The binder, a nanobody, covers a surface of the bacterial gas vesicle protein GvpR where a helix lies beside an exposed strand edge. Phenylalanines fill the middle of this patch, and charged side chains surround it.

Target sequence: MSVSDIGKSISKFSQEFFKQDAAIIGMKSVDSNWIIEIEVMVYDEYMREKAKRPLVETYEIELDKSYVIKSFKRLRMREKGSIEELYEE

Starting binder: EVQLVESGGGLVQPGGSLTLSCAASGFSTSNSPAAWYRQAPGKKRELVAGVNPRGHEYYMDSVKGRFTISRDNAKNSVYLQMNSLRAEDTAVYYCAALYKRGIFEMYWGQGTLVTVSS

The predicted pose of the binder on its target:
């Protein structure tokens, strides 16, 4: 089942790149590839020590028809509990 | 203005090594994920390796153990150390950064050619 294979690839990438699982929040097929949108909550030791709120980052991941990661990019970022998106200035 | 400038490509024999460099200007690499991509003739561009601001790394399976991505925030640069090169690594290598200027966008360098040939 292609959904299961997508999940395996995303889980592997998330564990390697983020050291955690990511929630898949969107999925679509484009030209035999898959475009997957994921959410990752970032809350490291520095942020805990500074009493900062966790960040929620959204990424777009492209998988080919063999479920190999072809690209990734960060789409947006917000503080947990906020609807306001953050900018890097 | 945001710029990424790759360098370090060249001709190398199988089994050899090269270090690719990506100098960034107009933004700080310390706050943005960065990646190396490559494109062989007639092929789609593919992700080779990535590094996030926290130092976590990702590698495509075929380069694990041979390539190392790194970042030098003092030089605002990203590197790709390529060892044990093979003919299939021949490609134009591109540095990419996920920097936002108003809206999160992916920025690309011009590319540097790596040729692995006897």
């Amino acid at each position: 089942m292609s959904v299961s294979d997508i999940g395996k690839s995303i889980s592997k990438f998330s564990q390697e790149f983020f050291k955690q699982d990511a929630a898949i929040i969107g999925m679509k097929s484009v030209d035999s590839n898959w475009i997957i949108e994921i959410e990752v909550m970032v809350y490291d030791e520095y942020m805990r020590e500074k009493a900062k709120r966790p960040l929620v980052e959204t990424y777009e991941i492209e998988l080919d028809k063999s479920y190999v990661i072809k690209s990734f990019k960060r789409l947006r970022m917000r503080e947990k509990g906020s609807i306001e998106e953050l900018y890097e200035e | 203005e945001v710029q990424l400038v790759e360098s370090g490509g060249g001709l190398v024999q199988p089994g050899g090594s090269l270090t690719l460099s990506c100098a960034a200007s107009g933004f700080s690499t310390s706050n943005s994920p960065a990646a190396w991509y490559r494109q062989a003739p007639g092929k789609k561009r593919e992700l080779v390796a990535g590094v996030n601001p926290r130092g976590h790394e990702y590698y495509m399976d075929s380069v694990k153990g041979r390539f190392t991505i790194s970042r030098d925030n003092a030089k605002n640069s990203v590197y790709l150390q390529m060892n044990s090169l093979r003919a299939e690594d021949t490609a134009v290598y591109y540095c990419a950064a996920l920097y936002k200027r108003g809206i999160f966008e992916m920025y690309w360098g011009q590319g540097t050619l790596v040729t692995v040939s006897s």

Residues are numbered sequentially along each chain, not by an antibody scheme. All structures and binding changes here come from computer predictions, with nothing measured at the bench.

## Mutant 1: R54K

According to the prediction, R54K makes the binder worse at holding the target. In CDR2, binder Arg54 rests against target Val42 and forms a salt bridge with target Asp44. Lysine keeps the charge, yet the mutant cannot be placed reliably, so arginine's broad, flat end may matter more than charge alone.

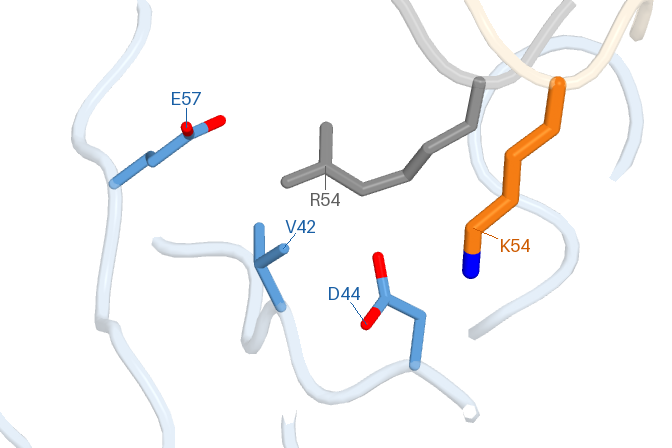
R54K near target Val42, Asp44 and Glu57, with the old side chain gray, the new one orange and target residues blue. The close-ups each come from a single predicted structure, whose polar contacts are dashed; the discussion ignores those that don't recur across predictions.

## Mutant 2: N52Y

From what the model says, N52Y likely diminishes binding. Binder Asn52, in CDR2, lies against target Phe17 and hydrogen-bonds to its backbone. No dependable complex emerges with tyrosine, which is probably too long to make that bond.

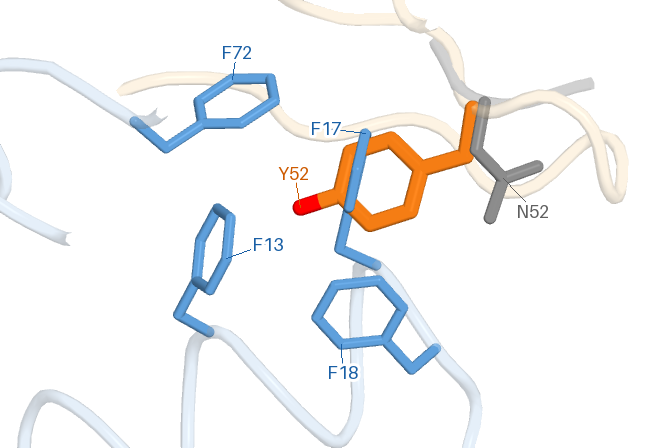
N52Y laid onto the earlier pose, beside target Phe13, Phe17, Phe18 and Phe72.

## Mutant 3: R54T

The computed verdict on R54T is destabilizing for binding. The mutant's position on the target is uncertain, but a short threonine presumably cannot reach target Val42 and Asp44 as arginine does.

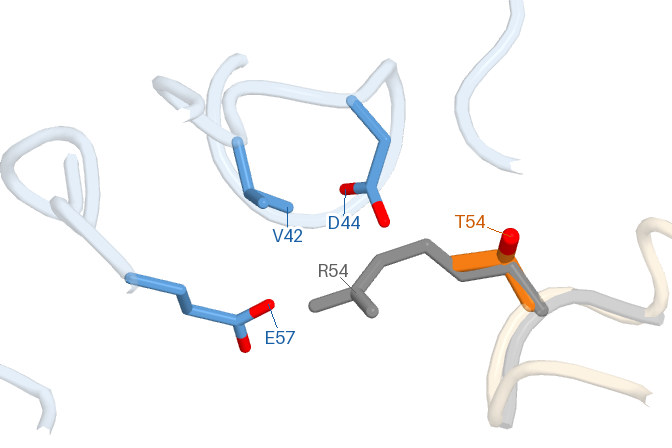
R54T laid onto the earlier pose, near target Val42, Asp44 and Glu57.

## Mutant 4: G102L

With G102L, predicted binding goes down. Binder Gly102, in CDR3, only grazes target Tyr87, and the leucine mutant has no clear docking position. So slight a contact explains little, though the loop may need glycine's flexibility.

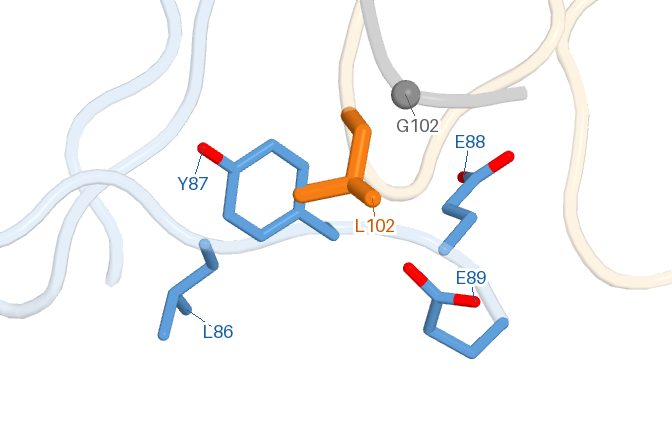
G102L superimposed on the earlier pose, with target Leu86 through Glu89.

## Mutant 5: G50W

G50W is classed as affinity-reducing in the prediction. Binder Gly50, in CDR2, sits just within reach of target Phe17 and Phe72. Tryptophan might seem a good partner for those rings, but it yields no convincing complex, perhaps for lack of room.

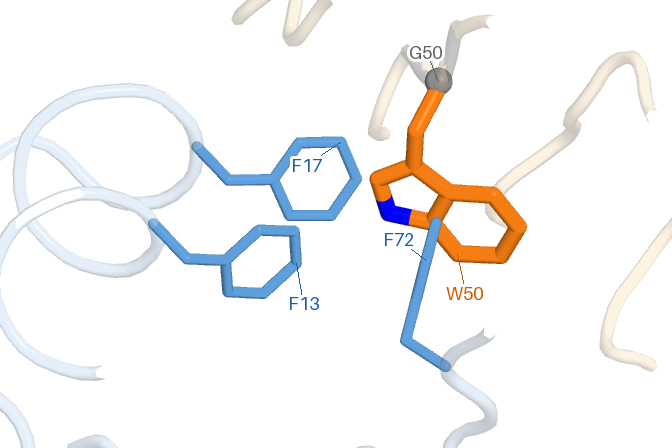
G50W superimposed on the earlier pose, facing target Phe13, Phe17 and Phe72.

## Mutant 6: F104S

The prediction has F104S making the binder better at holding the target. In CDR3, binder Phe104 touches target Arg74, Leu75, Arg76, Met77 and Glu88, whereas serine keeps only Leu75. Lost contacts do not explain a gain, although removing the ring may let the loop settle more easily along the strand. F104S is carried forward.

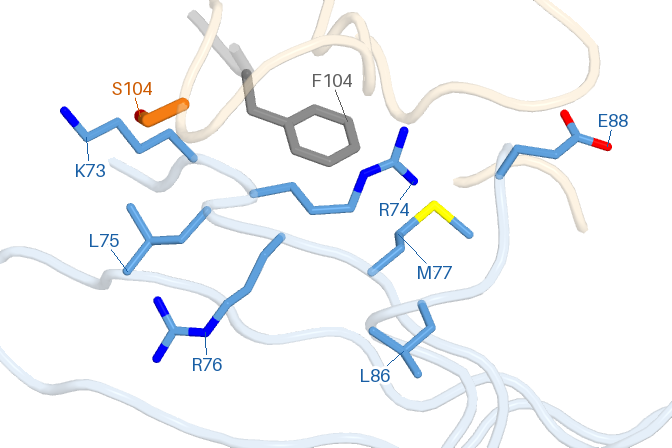
F104S beside target Lys73 through Met77, Leu86 and Glu88.

## Mutant 7: S104D

The model suggests that S104D diminishes binding relative to the best design so far. Binder Ser104 leans on target Leu75, while aspartate turns to target Arg74 and forms a salt bridge. In this setting, the new pairing apparently does not repay the lost contact or the cost of stripping water from a charge.

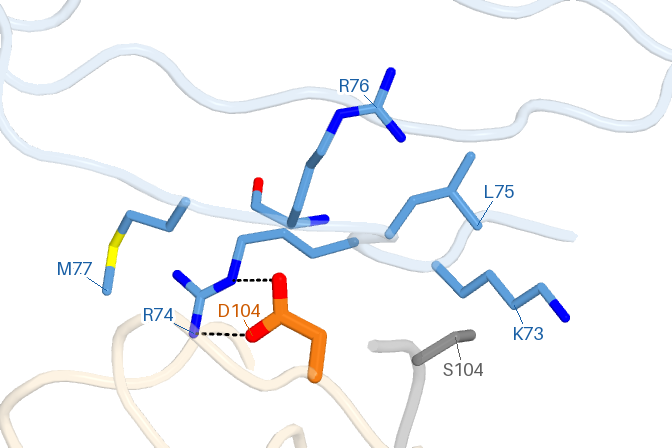
S104D alongside target Lys73 through Met77.

## Mutant 8: I103L

For I103L, the modelled verdict is roughly neutral for binding. Binder Ile103, in CDR3, merely brushes target Leu75, and leucine finds no consistent partner. Elsewhere, binder Arg101 gains contact with target Tyr87 while binder Glu46 loses its salt bridge to target Lys70, changes that may cancel. The mutation is not kept.

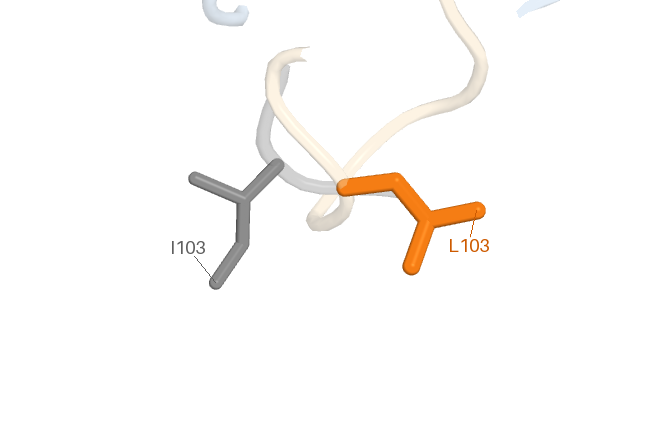
I103L with the old binder laid onto the new pose and no target residue near enough to draw.

## Mutant 9: E57N/Y58K

Making E57N/Y58K sends predicted binding sharply down. In CDR2, binder Glu57 only skims target Glu16 and Phe17, but binder Tyr58 nestles among target Phe13, Glu16, Phe17 and Ile69. The mutant has no reliable placement. Losing the ring is the likelier cause, though neither mutation is tested alone.

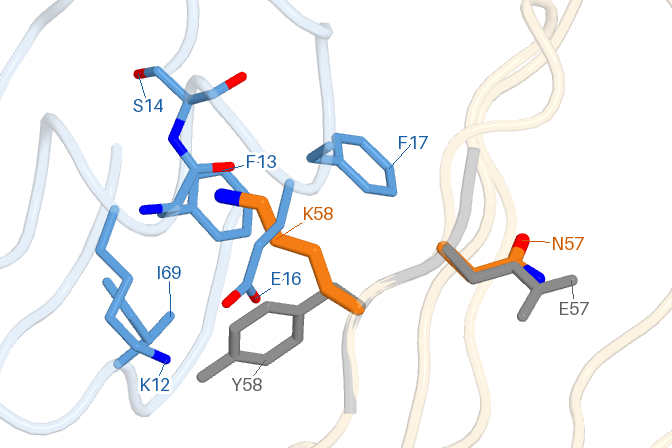
E57N/Y58K laid onto the earlier pose, near target Lys12, Phe13, Glu16, Phe17 and Ile69.

## Mutant 10: R54Y/E57Y

R54Y/E57Y is predicted to be about affinity-neutral. In the best design so far, binder Arg54 now has only marginal contact with target Val42 and Asp44. Tyrosine there lies against Val42 and hydrogen-bonds to target Glu57, so another flat, polar-tipped side chain may serve. Binder Tyr57 stays as peripheral as the glutamate it replaces, and binder Ser32 gains a hydrogen bond to target Glu88. Neither mutation is kept.

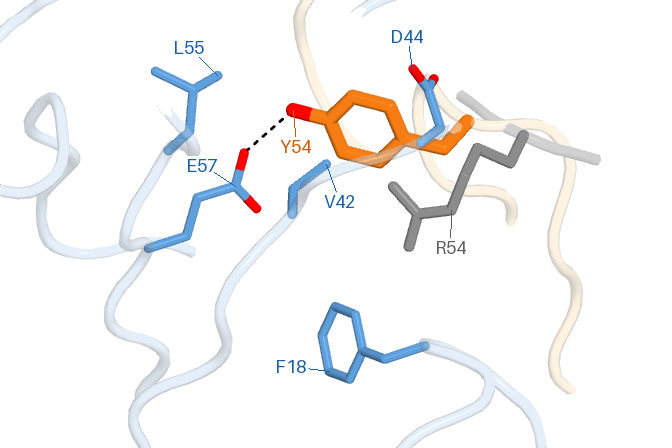
R54Y among target Phe18, Val42, Asp44, Leu55 and Glu57.

## Mutant 11: G50T/Y58G

According to the prediction, G50T/Y58G makes the binder far worse at holding the target. No trustworthy complex results. The pair adds bulk at binder position 50, next to target Phe17, and removes the binder Tyr58 ring from the target helix and Ile69. Either could be responsible.

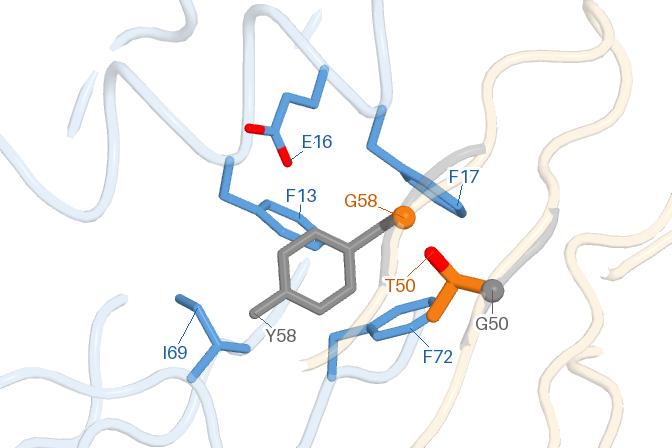
G50T/Y58G superimposed on the earlier pose, with target Phe13, Glu16, Phe17, Ile69 and Phe72.

## Mutant 12: S104I

From what the model says, S104I likely diminishes binding greatly. Binder Ser104 sits against target Leu75, but with isoleucine the whole arrangement becomes uncertain. Its particular shape may fit this loop poorly, though the contacts cannot confirm that.

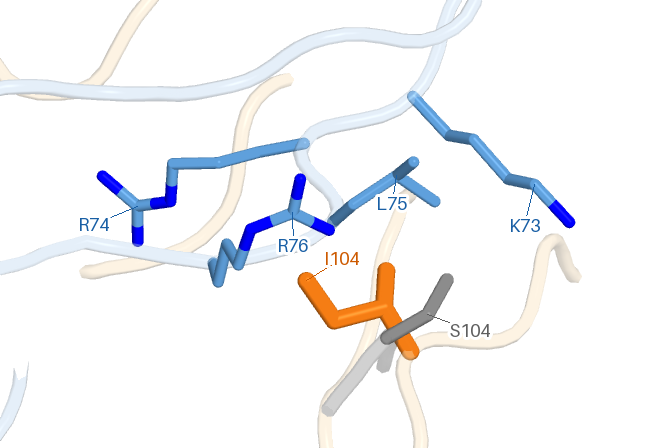
S104I next to target Lys73 through Arg76.

## Mutant 13: R54M

The computed verdict on R54M is strongly destabilizing for binding. The mutant lacks a well-defined pose, which binder Arg54's faint contacts with target Val42 and Asp44 hardly explain. Like lysine and threonine, methionine lacks the flat, polar end shared by arginine and tyrosine, and that may be what counts.

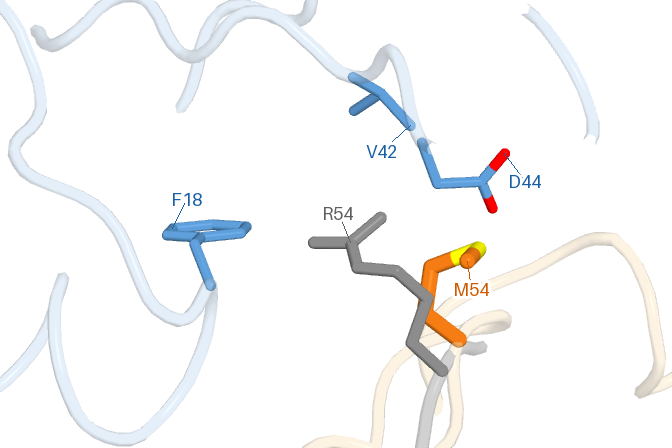
R54M near target Phe18, Val42 and Asp44.

## Mutant 14: L98D

With L98D, predicted binding goes sharply up. In CDR3, binder Leu98 touches target Phe72, Lys73 and Arg74. Aspartate keeps the latter two and adds a hydrogen bond to the Arg74 backbone. A small acid plausibly suits an exposed strand edge lined with basic residues better than a hydrocarbon does. L98D is carried forward with F104S.

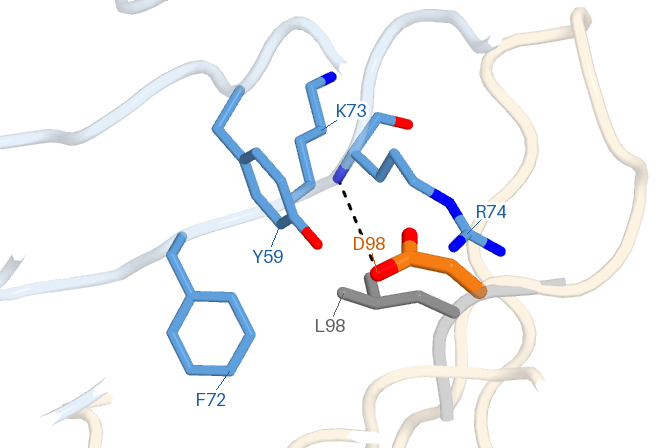
L98D beside target Tyr59, Phe72, Lys73 and Arg74.

## Mutant 15: S104D

On this background, S104D is classed as roughly affinity-neutral by the model. Binder Ser104 now both touches target Leu75 and shares a backbone-to-backbone hydrogen bond with it, while aspartate scarcely reaches it. The contacts do not show why this costs so little, but the contrast with mutant 7 suggests that the surroundings matter. Serine stays.

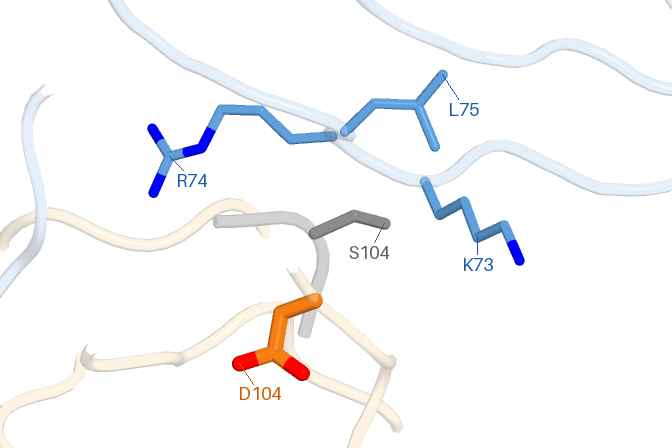
S104D with target Lys73, Arg74 and Leu75.

## Mutant 16: N52Y/E105W

The prediction has N52Y/E105W making the binder far worse at holding the target. Binder Asn52 bonds to the backbone of target Phe17, binder Glu105 in CDR3 has no lasting target contact, and the mutant cannot be docked with confidence. N52Y was unfavorable alone and probably contributes, while the share of E105W is unknown.

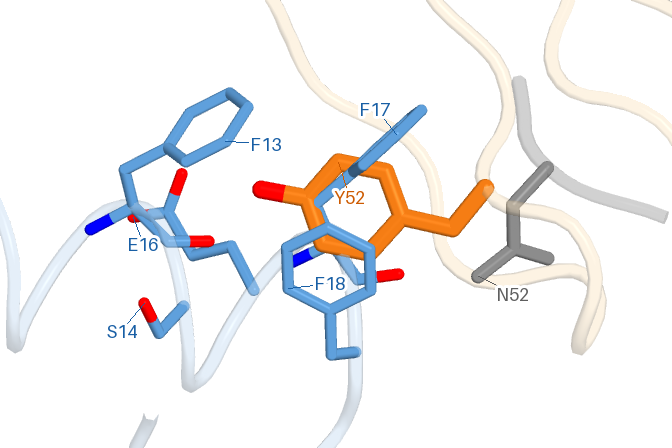
N52Y laid onto the earlier pose, near target Phe13, Ser14, Glu16, Phe17 and Phe18.

## Mutant 17: S104V/M106Q

The model indicates that S104V/M106Q likely enhances binding. Binder Val104 gives up serine's backbone bond to target Leu75 but lies across target Arg74, Leu75 and Arg76. Binder Gln106, also in CDR3, touches target Lys73 as methionine did.

Nearby, binder Asp98 trades its contact with target Lys73 and its backbone bond for a salt bridge with target Arg74, and binder Pro33 gains contact with target Phe17 and Phe72. The interface seems to resettle, and neither mutation can be credited separately. Both are kept.

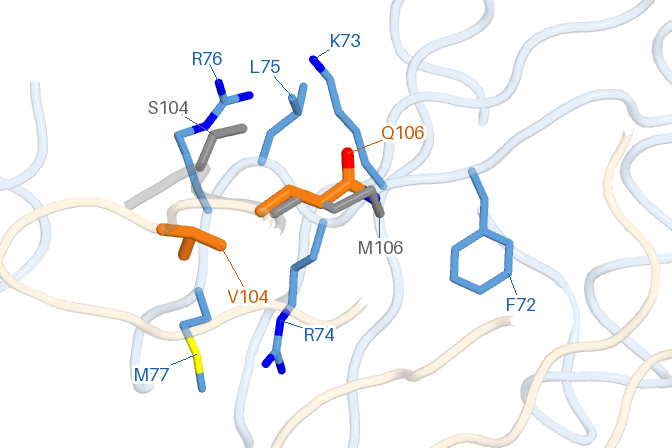
S104V/M106Q along target Phe72 through Met77.

The best design overall is L98D/F104V/M106Q, which has a confidently modelled interface and is predicted to bind far better than the start.

Final binder: EVQLVESGGGLVQPGGSLTLSCAASGFSTSNSPAAWYRQAPGKKRELVAGVNPRGHEYYMDSVKGRFTISRDNAKNSVYLQMNSLRAEDTAVYYCAADYKRGIVEQYWGQGTLVTVSS

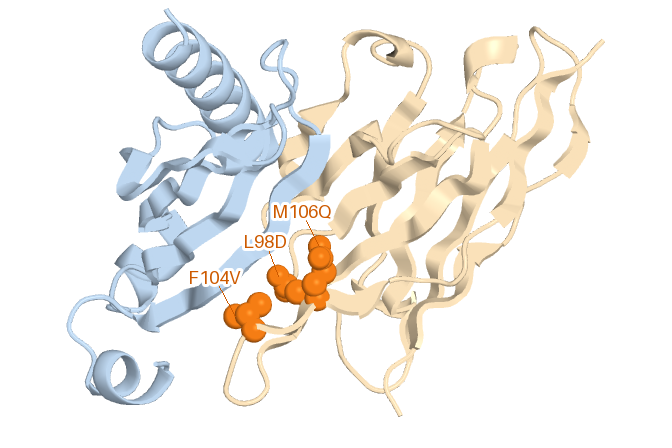
The final complex, with the target pale blue, the binder pale orange and side chains that differ from the start as orange spheres.

Against GvpR, the predictions favor a binder that holds both helix and strand. At the helix, they favor a short hydrogen-bonding Asn52 and an aromatic Tyr58 on the binder around target Phe17, with binder Asp61 and Lys64 pairing with target Lys12 and Glu16. At the strand, binder Pro33, Ala35 and Leu47 cover target Phe72, while binder Tyr37 and Leu47 hydrogen-bond to the target backbone.

The clearest predicted gain comes from a small acid at binder position 98, facing target Arg74. Binder position 104 favors serine, or valine together with Gln106, while position 54 appears to suit a flat, polar-ended side chain such as arginine. The predictions argue against bulk at binder Gly50 and Gly102, tyrosine at 52, lysine, threonine or methionine at 54, isoleucine at 104 and, judging from paired mutations, loss of the ring at 58.